Student: The target is an SCP domain-containing protein from Pentapetalae.

Target sequence: MNKAFLVFTVLVWRATAQAPPAAVVPPEAQGYLEAHNKARADVGVAPLKWNIQLGKATSLLVRFQRDRQNCQFANLTSGKYGGNQMWATGEVVTPQTVVDNWVSEKTYYTYANNSCAPSHRCGVYTQVVWRNSAELGCALARCSKDQSTLAICFYNPPGNVIGESPY

Starting minibinder sequence: MKGLIDPEQRVVQEQYNTLAKEIKQMVKDGKTEEEIKAYYDKVLEETEDPDLKKYFKYNVKEALKEIFG

In silico complex, binder last:
């Protein structure tokens, strides 16, 4: 009783898939992510992920502000993305320093009624911890003229929606 | 400006708007088209950042065309 066994070499020829290069989170991005995600974890909010295109956009913007606008603040009010910015002079500025500056407004934020103490800007904190924001991109630039630093982060989706609490 | 959902392209558009305001102010201050073009030719020559130079060159050309015709 002859049973022919067909041995398949299962070579499935596929058109070579051009997989996009794996996204690499640059070293400075790690600092921004870690500082954001620490503050978010403290209030039970999911971590942000880095978005390469938001990172490139903030990089282009801070370099324009450095070279054409003397490190002045950018106008962030018209964008589709949430934004935070910080300006400092005379000190070494790191991603941790930038985010800690914004998170320091937590002290003046009252969650129970979503309110902010007078003369403070809790919006910089509430954007950091905004539950529905999922993606982050940040950059900084230094102006050599006065040793100032401008840092900008973009958030997608934008936070600080009027009438909503951050978490 | 197809594909304006790209966050980088949105930043480039805002830089155009800033530039166009700057040129309009120069016109209000009495600068001629020739003087304005010469000014931006020098700015472009002195711009070292390749991304800024590329987008700025494009935006200057478009703003001058829109304002002067």
């Amino acid at each position: 009783m002859n049973k022919a066994f067909l041995v398949f070499t299962v070579l499935v020829w596929r058109a070579t898939a051009q997989a996009p290069p794996a996204a690499v989170v640059p070293p400075e991005a790690q600092g921004y992510l870690e500082a954001h995600n620490k503050a978010r974890a403290d209030v039970g909010v999911a971590p942000l992920k880095w978005n390469i295109q938001l990172g490139k956009a903030t990089s282009l913007l801070v370099r324009f502000q450095r070279d054409r606008q003397n490190c002045q603040f950018a106008n962030l009010t018209s964008g589709k993305y949430g934004g935070n910015q910080m300006w400092a002079t005379g000190e070494v500025v790191t991603p941790q320093t930038v985010v800690d500056n914004w998170v320091s407004e937590k002290t003046y934020y009252t969650y129970a009624n979503n309110s902010c103490a007078p003369s403070h800007r809790c919006g910089v904190y509430t954007q950091v911890v905004w539950r529905n924001s999922a993606e982050l991109g940040c950059a900084l630039a230094r102006c050599s003229k006065d040793q100032s630093t401008l840092a900008i982060c973009f958030y997608n989706p934008p936070g600080n929606v009027i009438g909503e609490s951050p978490y | 400006m197809k594909g304006l959902i790209d966050p980088e392209q949105r930043v480039v558009q805002e830089q155009y708007n800033t530039l166009a305001k700057e040129i309009k102010q120069m016109v209000k201050d009495g600068k001629t088209e020739e003087e304005i073009k010469a000014y931006y030719d020098k700015v472009l020559e002195e711009t070292e950042d390749p991304d800024l130079k590329k987008y700025f060159k494009y935006n200057v050309k478009e703003a001058l065309k829109e304002i002067f015709g």

Tutor: All structures and binding outcomes here are computed, with no experiments behind them.

Student: True or false: the E8W/D51P mutant is predicted to bind less tightly than our baseline, the starting design.

Tutor: True, far less tightly. In the baseline, binder Glu8 rests against target Leu60, and binder Asp51 forms a salt bridge with target Arg63. The mutant has no reliable placement. Proline removes the charge and may disturb helix 3, but the bulky tryptophan could also contribute.

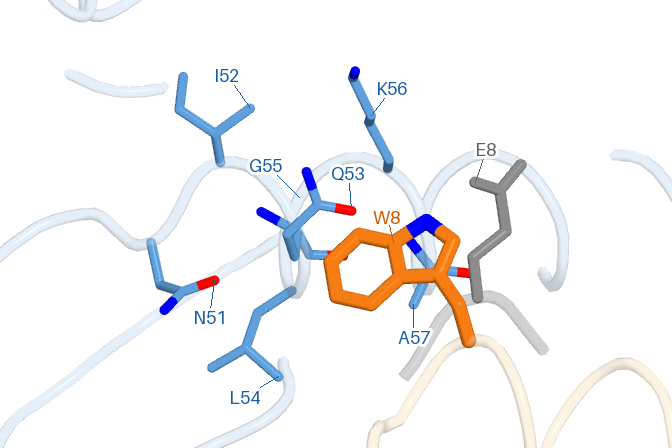
E8W is overlaid on the baseline pose near target Gln53 and Ala57, with the old side chain gray, the new one orange and target residues blue. In every panel, a dashed line is a polar contact in that particular model; the discussion ignores those that don't recur across predictions.

Student: Sort P7V/D49S into one of three bins: stronger binder, weaker binder, or no change.

Tutor: A much weaker binder, by prediction. Binder Pro7 nestles against target Gln53, Leu54 and Tyr81, while binder Asp49, in a loop, pairs with target Arg63 and Arg66. No dependable pose emerges, and losing either the compact ring or the charge could be why.

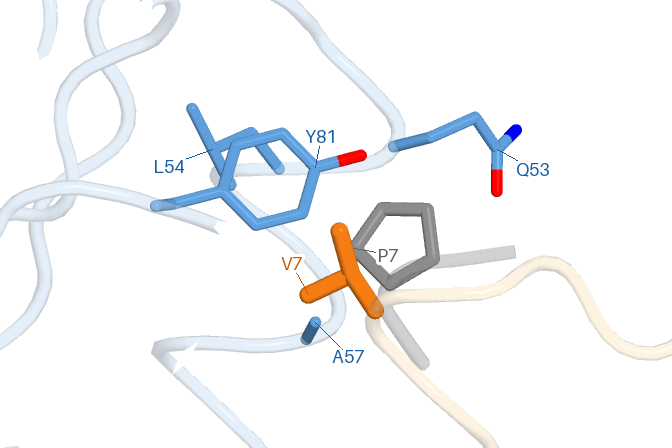
P7V is shown with target Gln53, Leu54, Ala57 and Tyr81.

Student: Will the target be bound less tightly after E14S/Q15V?

Tutor: No, about equally tightly in the model. In binder helix 1, Ser14 loses Glu14's hydrogen bond to target Ser78, while Val15 meets target Phe64 as Gln15 does. The pose shifts, and new contacts, including a hydrogen bond from binder Glu22 to target Gln69, may offset the losses. The baseline stays.

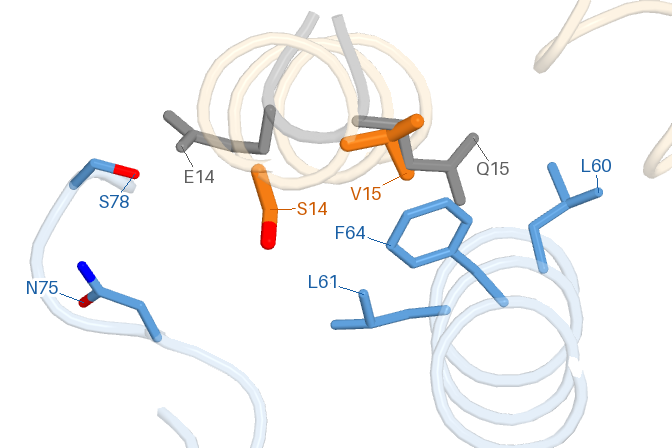
E14S/Q15V is shown with target Leu61, Phe64, Asn75 and Ser78.

Student: How does R10Q/E14I/F56I change affinity for the target?

Tutor: It is predicted to raise it greatly, and this mutant becomes the baseline. In binder helix 1, Arg10 and Glu14 both give up hydrogen bonds to target Ser78. Gln10 instead bonds to the backbone of target Lys80 and Tyr81, and Ile14 finds a nonpolar partner in target Leu61. In helix 3, Ile56 keeps Phe56's contact with target Arg68 and adds Phe64.

Elsewhere, binder Thr18 and Glu22 reach target Gln69, and binder Leu19 meets target Phe64, though binder Asp49 loses its bridge to target Arg66. Better hydrophobic coverage plausibly helps, but no single mutation can take the credit.

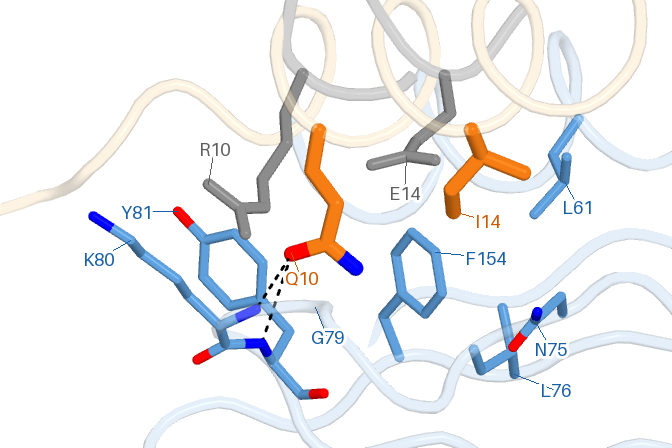
R10Q/E14I is shown with target Leu61, Gly79, Lys80 and Tyr81.

Student: What outcome for binding would you anticipate from E22L/Y39F/L52I?

Tutor: A steep predicted decline, with no trustworthy pose. Binder Glu22 pairs with target Arg68 and hydrogen-bonds to Gln69, and binder Tyr39 bonds to that same arginine. Neither replacement side chain can do this. Binder Leu52 lies against target Arg63, Phe64 and Asp67, where isoleucine's different branching may also matter.

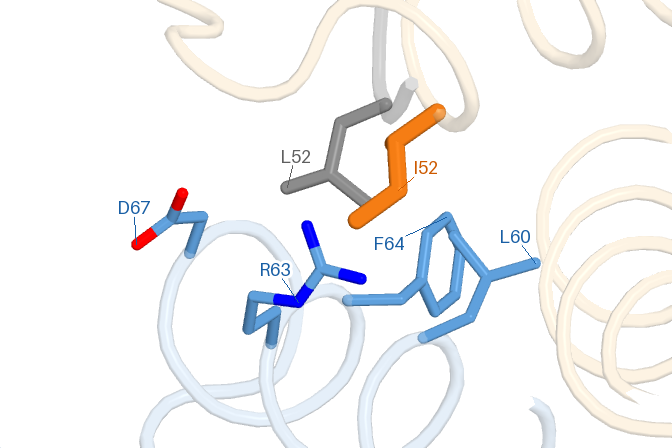
L52I is overlaid on the baseline pose beside target Arg63, Phe64 and Asp67.

Student: Is I5M/P7N a gain-of-affinity mutant?

Tutor: No, it reduces predicted affinity. In the binder's opening loop, Ile5 touches target Lys80 and makes a backbone hydrogen bond to Tyr81; Met5 meets target Gln53 instead. Binder Asn7 retains target Gln53 and Leu54 but loses Ala57 and Tyr81. Letting go of that tyrosine seems to outweigh gains such as a salt bridge from binder Asp6 to target Lys80.

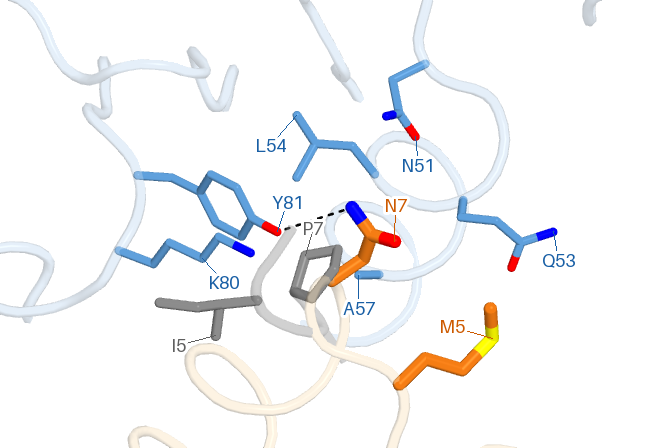
I5M/P7N is shown with target Gln53, Leu54, Lys80 and Tyr81.

Student: True or false: D6L/D49K/D51F is expected to bind less tightly than the baseline.

Tutor: True, by a wide margin, and its placement is uncertain. Binder Asp6 only grazes target Tyr81, but binder Asp49 and Asp51 both form salt bridges with target Arg63. Removing both acids and putting a positive lysine near that arginine is a likely cause.

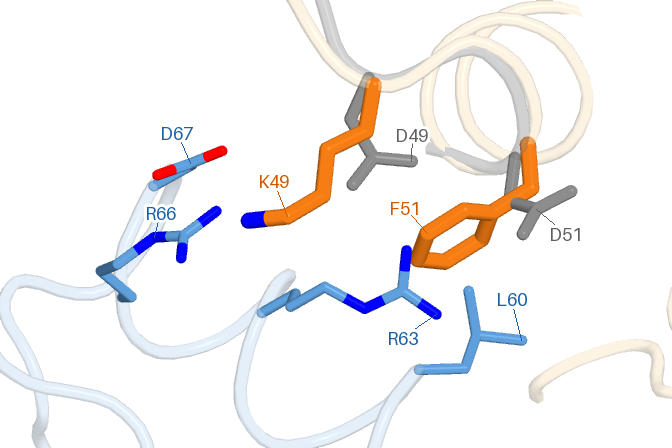
D49K/D51F is overlaid on the baseline pose near target Arg63, Arg66 and Asp67.

Student: Which bin suits V11W/V43W: stronger, weaker, or no change?

Tutor: Far weaker, as modelled. Binder Val11 sits among target Ala57, Leu60, Leu61 and Phe154, and binder Val43, in helix 2, leans on target Arg68. Tryptophan may be too large at either site, although there is no credible pose to inspect.

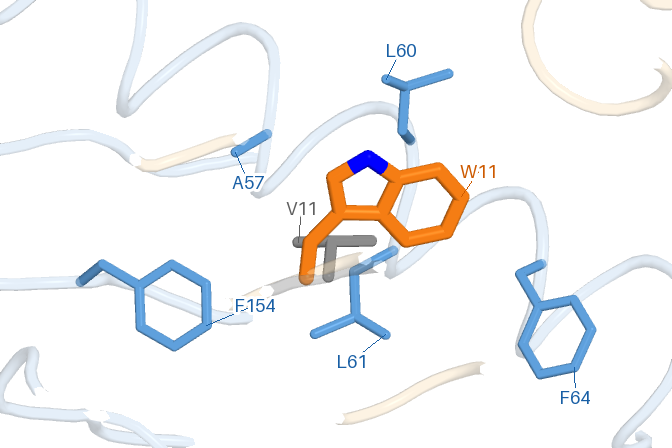
V11W is shown with target Ala57, Leu60, Leu61 and Phe154.

Student: Will V43Q/D51Y loosen the hold on the target?

Tutor: Yes, predicted binding is much looser. Binder Gln43 preserves the contact with target Arg68 and adds a hydrogen bond, but binder Tyr39 loses its own bond there. Binder Tyr51 merely brushes target Leu60, with no salt bridge to Arg63, and binder Leu52 also leaves that arginine. One new bond apparently cannot repay these losses.

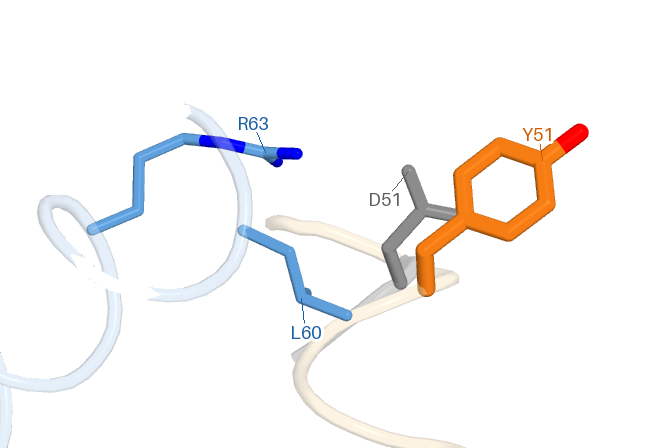
D51Y is shown with target Leu60 and Arg63.

Student: How does D6G/T18K/D51P change affinity?

Tutor: It lowers computed affinity sharply, leaving no convincing pose. Binder Thr18 fits against target Phe64 and Gln69, where a long, charged lysine may be awkward. Proline again removes binder Asp51's bridge to target Arg63, and glycine may loosen the opening loop. These effects cannot be separated.

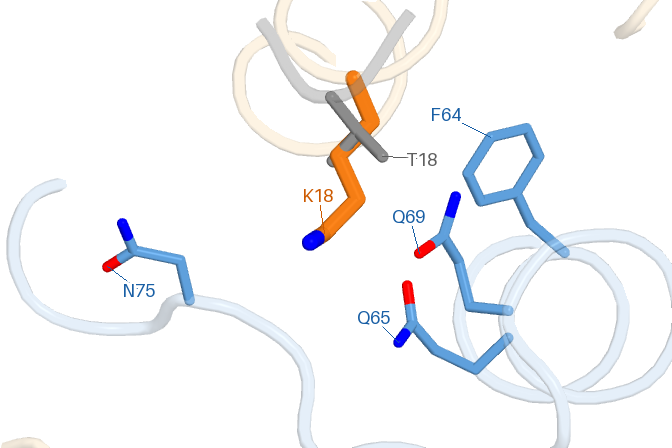
T18K is shown with target Phe64, Gln65, Gln69 and Asn75.

Student: What would you anticipate for binding with Q15T/Y55M?

Tutor: A predicted improvement, and both mutations join the baseline. Binder Thr15 maintains Gln15's contact with target Phe64 using a shorter side chain. In helix 3, Tyr55 lies against target Leu60, whereas Met55 reaches both Leu60 and Phe64. Flexible, nonpolar methionine may follow that surface better, though threonine could share the credit.

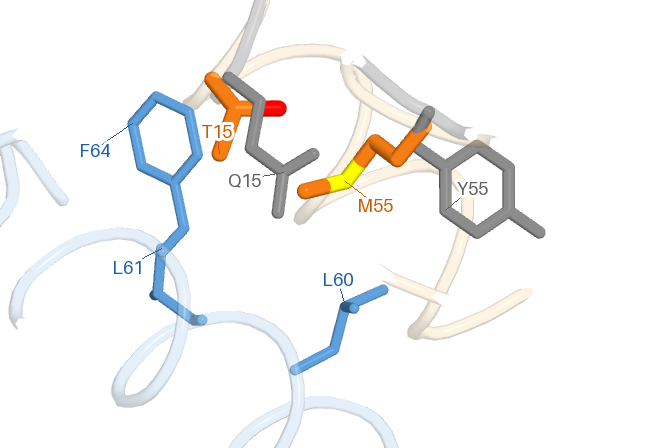
Q15T/Y55M is shown with target Leu60, Leu61 and Phe64.

Student: Does D49H/L52K bring a gain in affinity?

Tutor: No, modelled affinity falls heavily, and the binder cannot be placed with confidence. Histidine lacks the negative charge that binder Asp49 offers target Arg63. Lysine replaces binder Leu52's nonpolar contact with a positive charge near target Arg63 and Phe64, probably a poor match despite nearby Asp67.

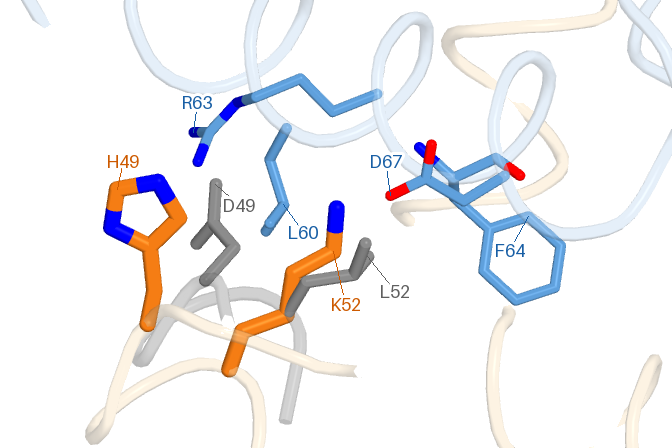
D49H/L52K is overlaid on the baseline pose beside target Arg63, Phe64 and Asp67.

Student: True or false: D6Y/P7H/I56K weakens predicted binding.

Tutor: True, severely. Binder Asp6 has little contact to lose, but binder Pro7 fits against target Gln53, Leu54 and Tyr81, and binder Ile56 against target Phe64 and Arg68. Histidine may crowd the first patch, and lysine may repel the arginine. Without a reliable pose, both remain inferences.

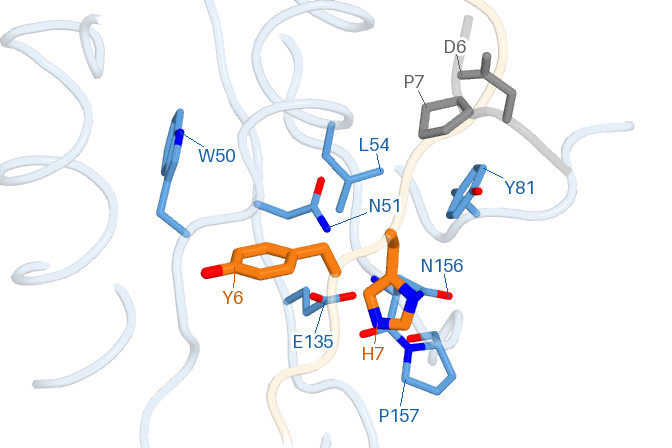
D6Y/P7H is overlaid on the baseline pose near target Leu54 and Tyr81.

Student: Where does I14L/D49T belong: stronger, weaker, or no change?

Tutor: Weaker, according to the prediction. Binder Ile14 presses against target Leu61, while Leu14 only skims it and its surroundings, suggesting that shape matters as well as hydrophobicity. Binder Thr49 trades the salt bridge to target Arg63 for a hydrogen bond. Binder Leu52 and Ile56 also lose target Asp67 and Arg68, respectively. Either mutation could be responsible.

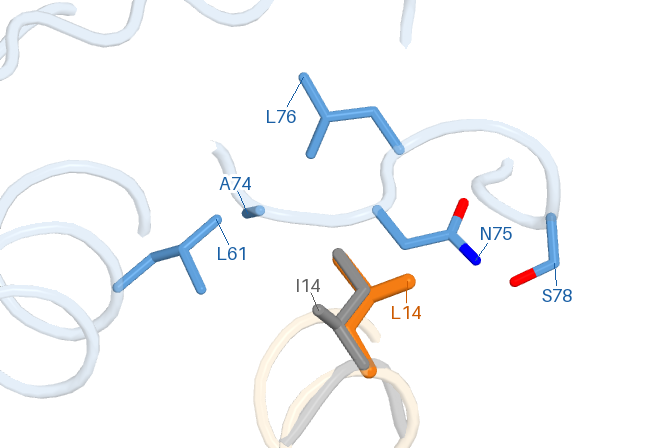
I14L is shown with target Leu61, Asn75, Leu76 and Ser78.

Student: Will the target be bound less tightly after I5L/Q10H/L19I?

Tutor: No, about equally tightly by prediction, so the baseline stands. Binder Leu5 preserves the contact with target Lys80 and the backbone bond to Tyr81, and binder Ile19 still meets target Phe64. Binder His10 exchanges Gln10's bonds to the target backbone for one to Ser78, while resting against target Tyr81 and Phe154. That may be an even trade.

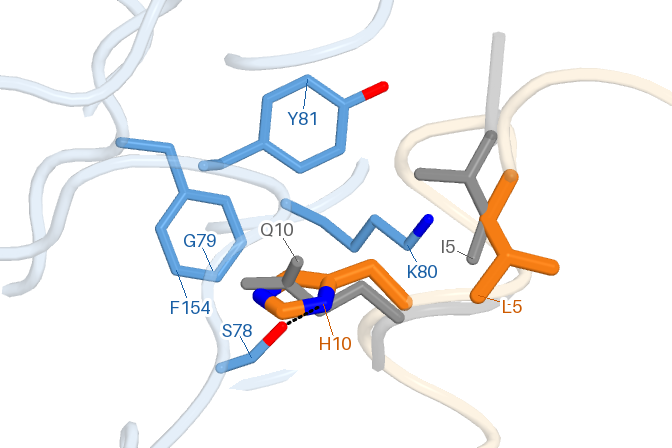
I5L/Q10H is shown with target Ser78, Lys80, Tyr81 and Phe154.

Student: What does T15Y/E22Q do to affinity?

Tutor: It is expected to lower it greatly. Binder Tyr15 still contacts target Phe64, but binder Gln22 loses Glu22's salt bridge to target Arg68 and hardly reaches Gln69. The missing charge is a plausible explanation, though tyrosine's bulk may contribute.

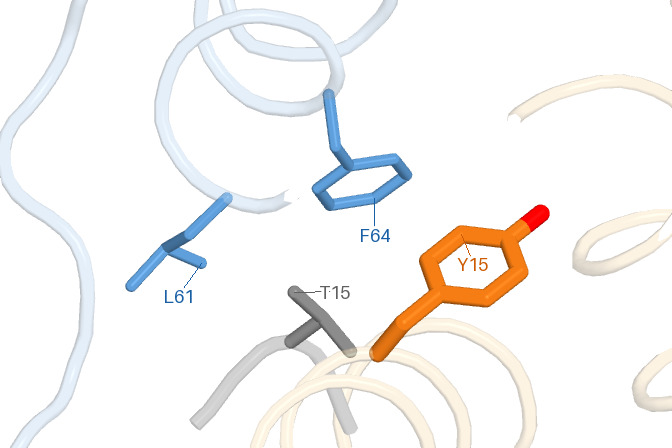
T15Y is shown with target Leu61 and Phe64.

Student: What binding outcome would you anticipate from V11Y/Y40T/M55Y?

Tutor: A large predicted decline. Binder Tyr11 keeps target Leu60 and Leu61 but loses Ala57 and Phe154, suggesting that it cannot settle where valine does. Restoring binder Tyr55 gives up target Phe64, while binder Thr40 loses only a faint touch on target Arg68. Binder Asp49 also ends up near the like-charged target Asp67.

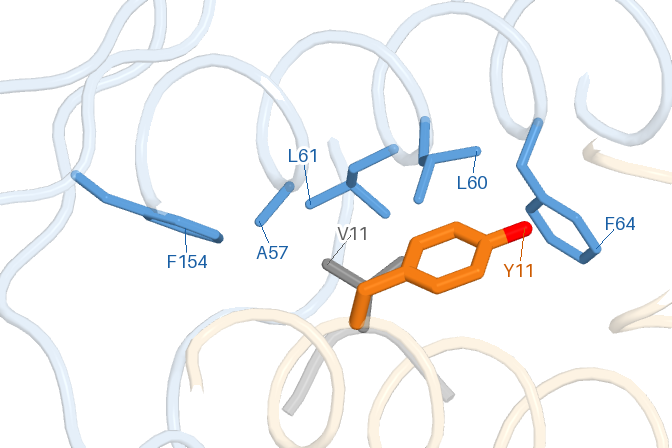
V11Y is shown with target Ala57, Leu60, Leu61 and Phe154.

Student: Which design comes out best overall?

Tutor: The one carrying R10Q/E14I/F56I and Q15T/Y55M. Its predicted binding is far better than the starting design's, and its interface is modelled with confidence.

Final sequence: MKGLIDPEQQVVQITYNTLAKEIKQMVKDGKTEEEIKAYYDKVLEETEDPDLKKMIKYNVKEALKEIFG

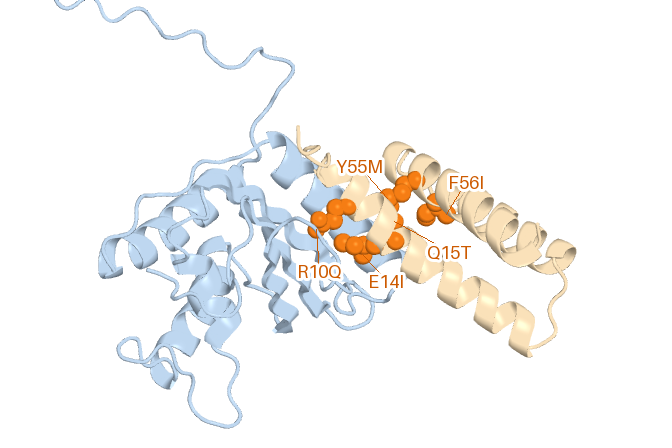
The final complex has the target in pale blue and the binder in pale orange, with side chains that differ from the start as orange spheres.

Student: What does this target want from a binder?

Tutor: The predictions favor modestly sized, mostly nonpolar side chains over target Leu60, Leu61 and Phe64. The binder supplies Val11, Ile14, Thr15, Thr18 and Leu19 from helix 1, and Leu52, Met55 and Ile56 from helix 3.

Around that patch, they favor acids facing the target's arginines: binder Asp49 at target Arg63, and binder Glu22 at target Arg68, supported by binder Tyr39 and Val43. Near target Tyr81, they favor binder Pro7, isoleucine or leucine at position 5, and a hydrogen-bonding glutamine or histidine at 10.

They disfavor large aromatics at binder position 11, lysine at 18, 49, 52 or 56, and loss of the acids at 22, 49 or 51, although Asp51 is not among the final design's main contacts. Every mutant combines mutations, so each preference for a single position remains an inference.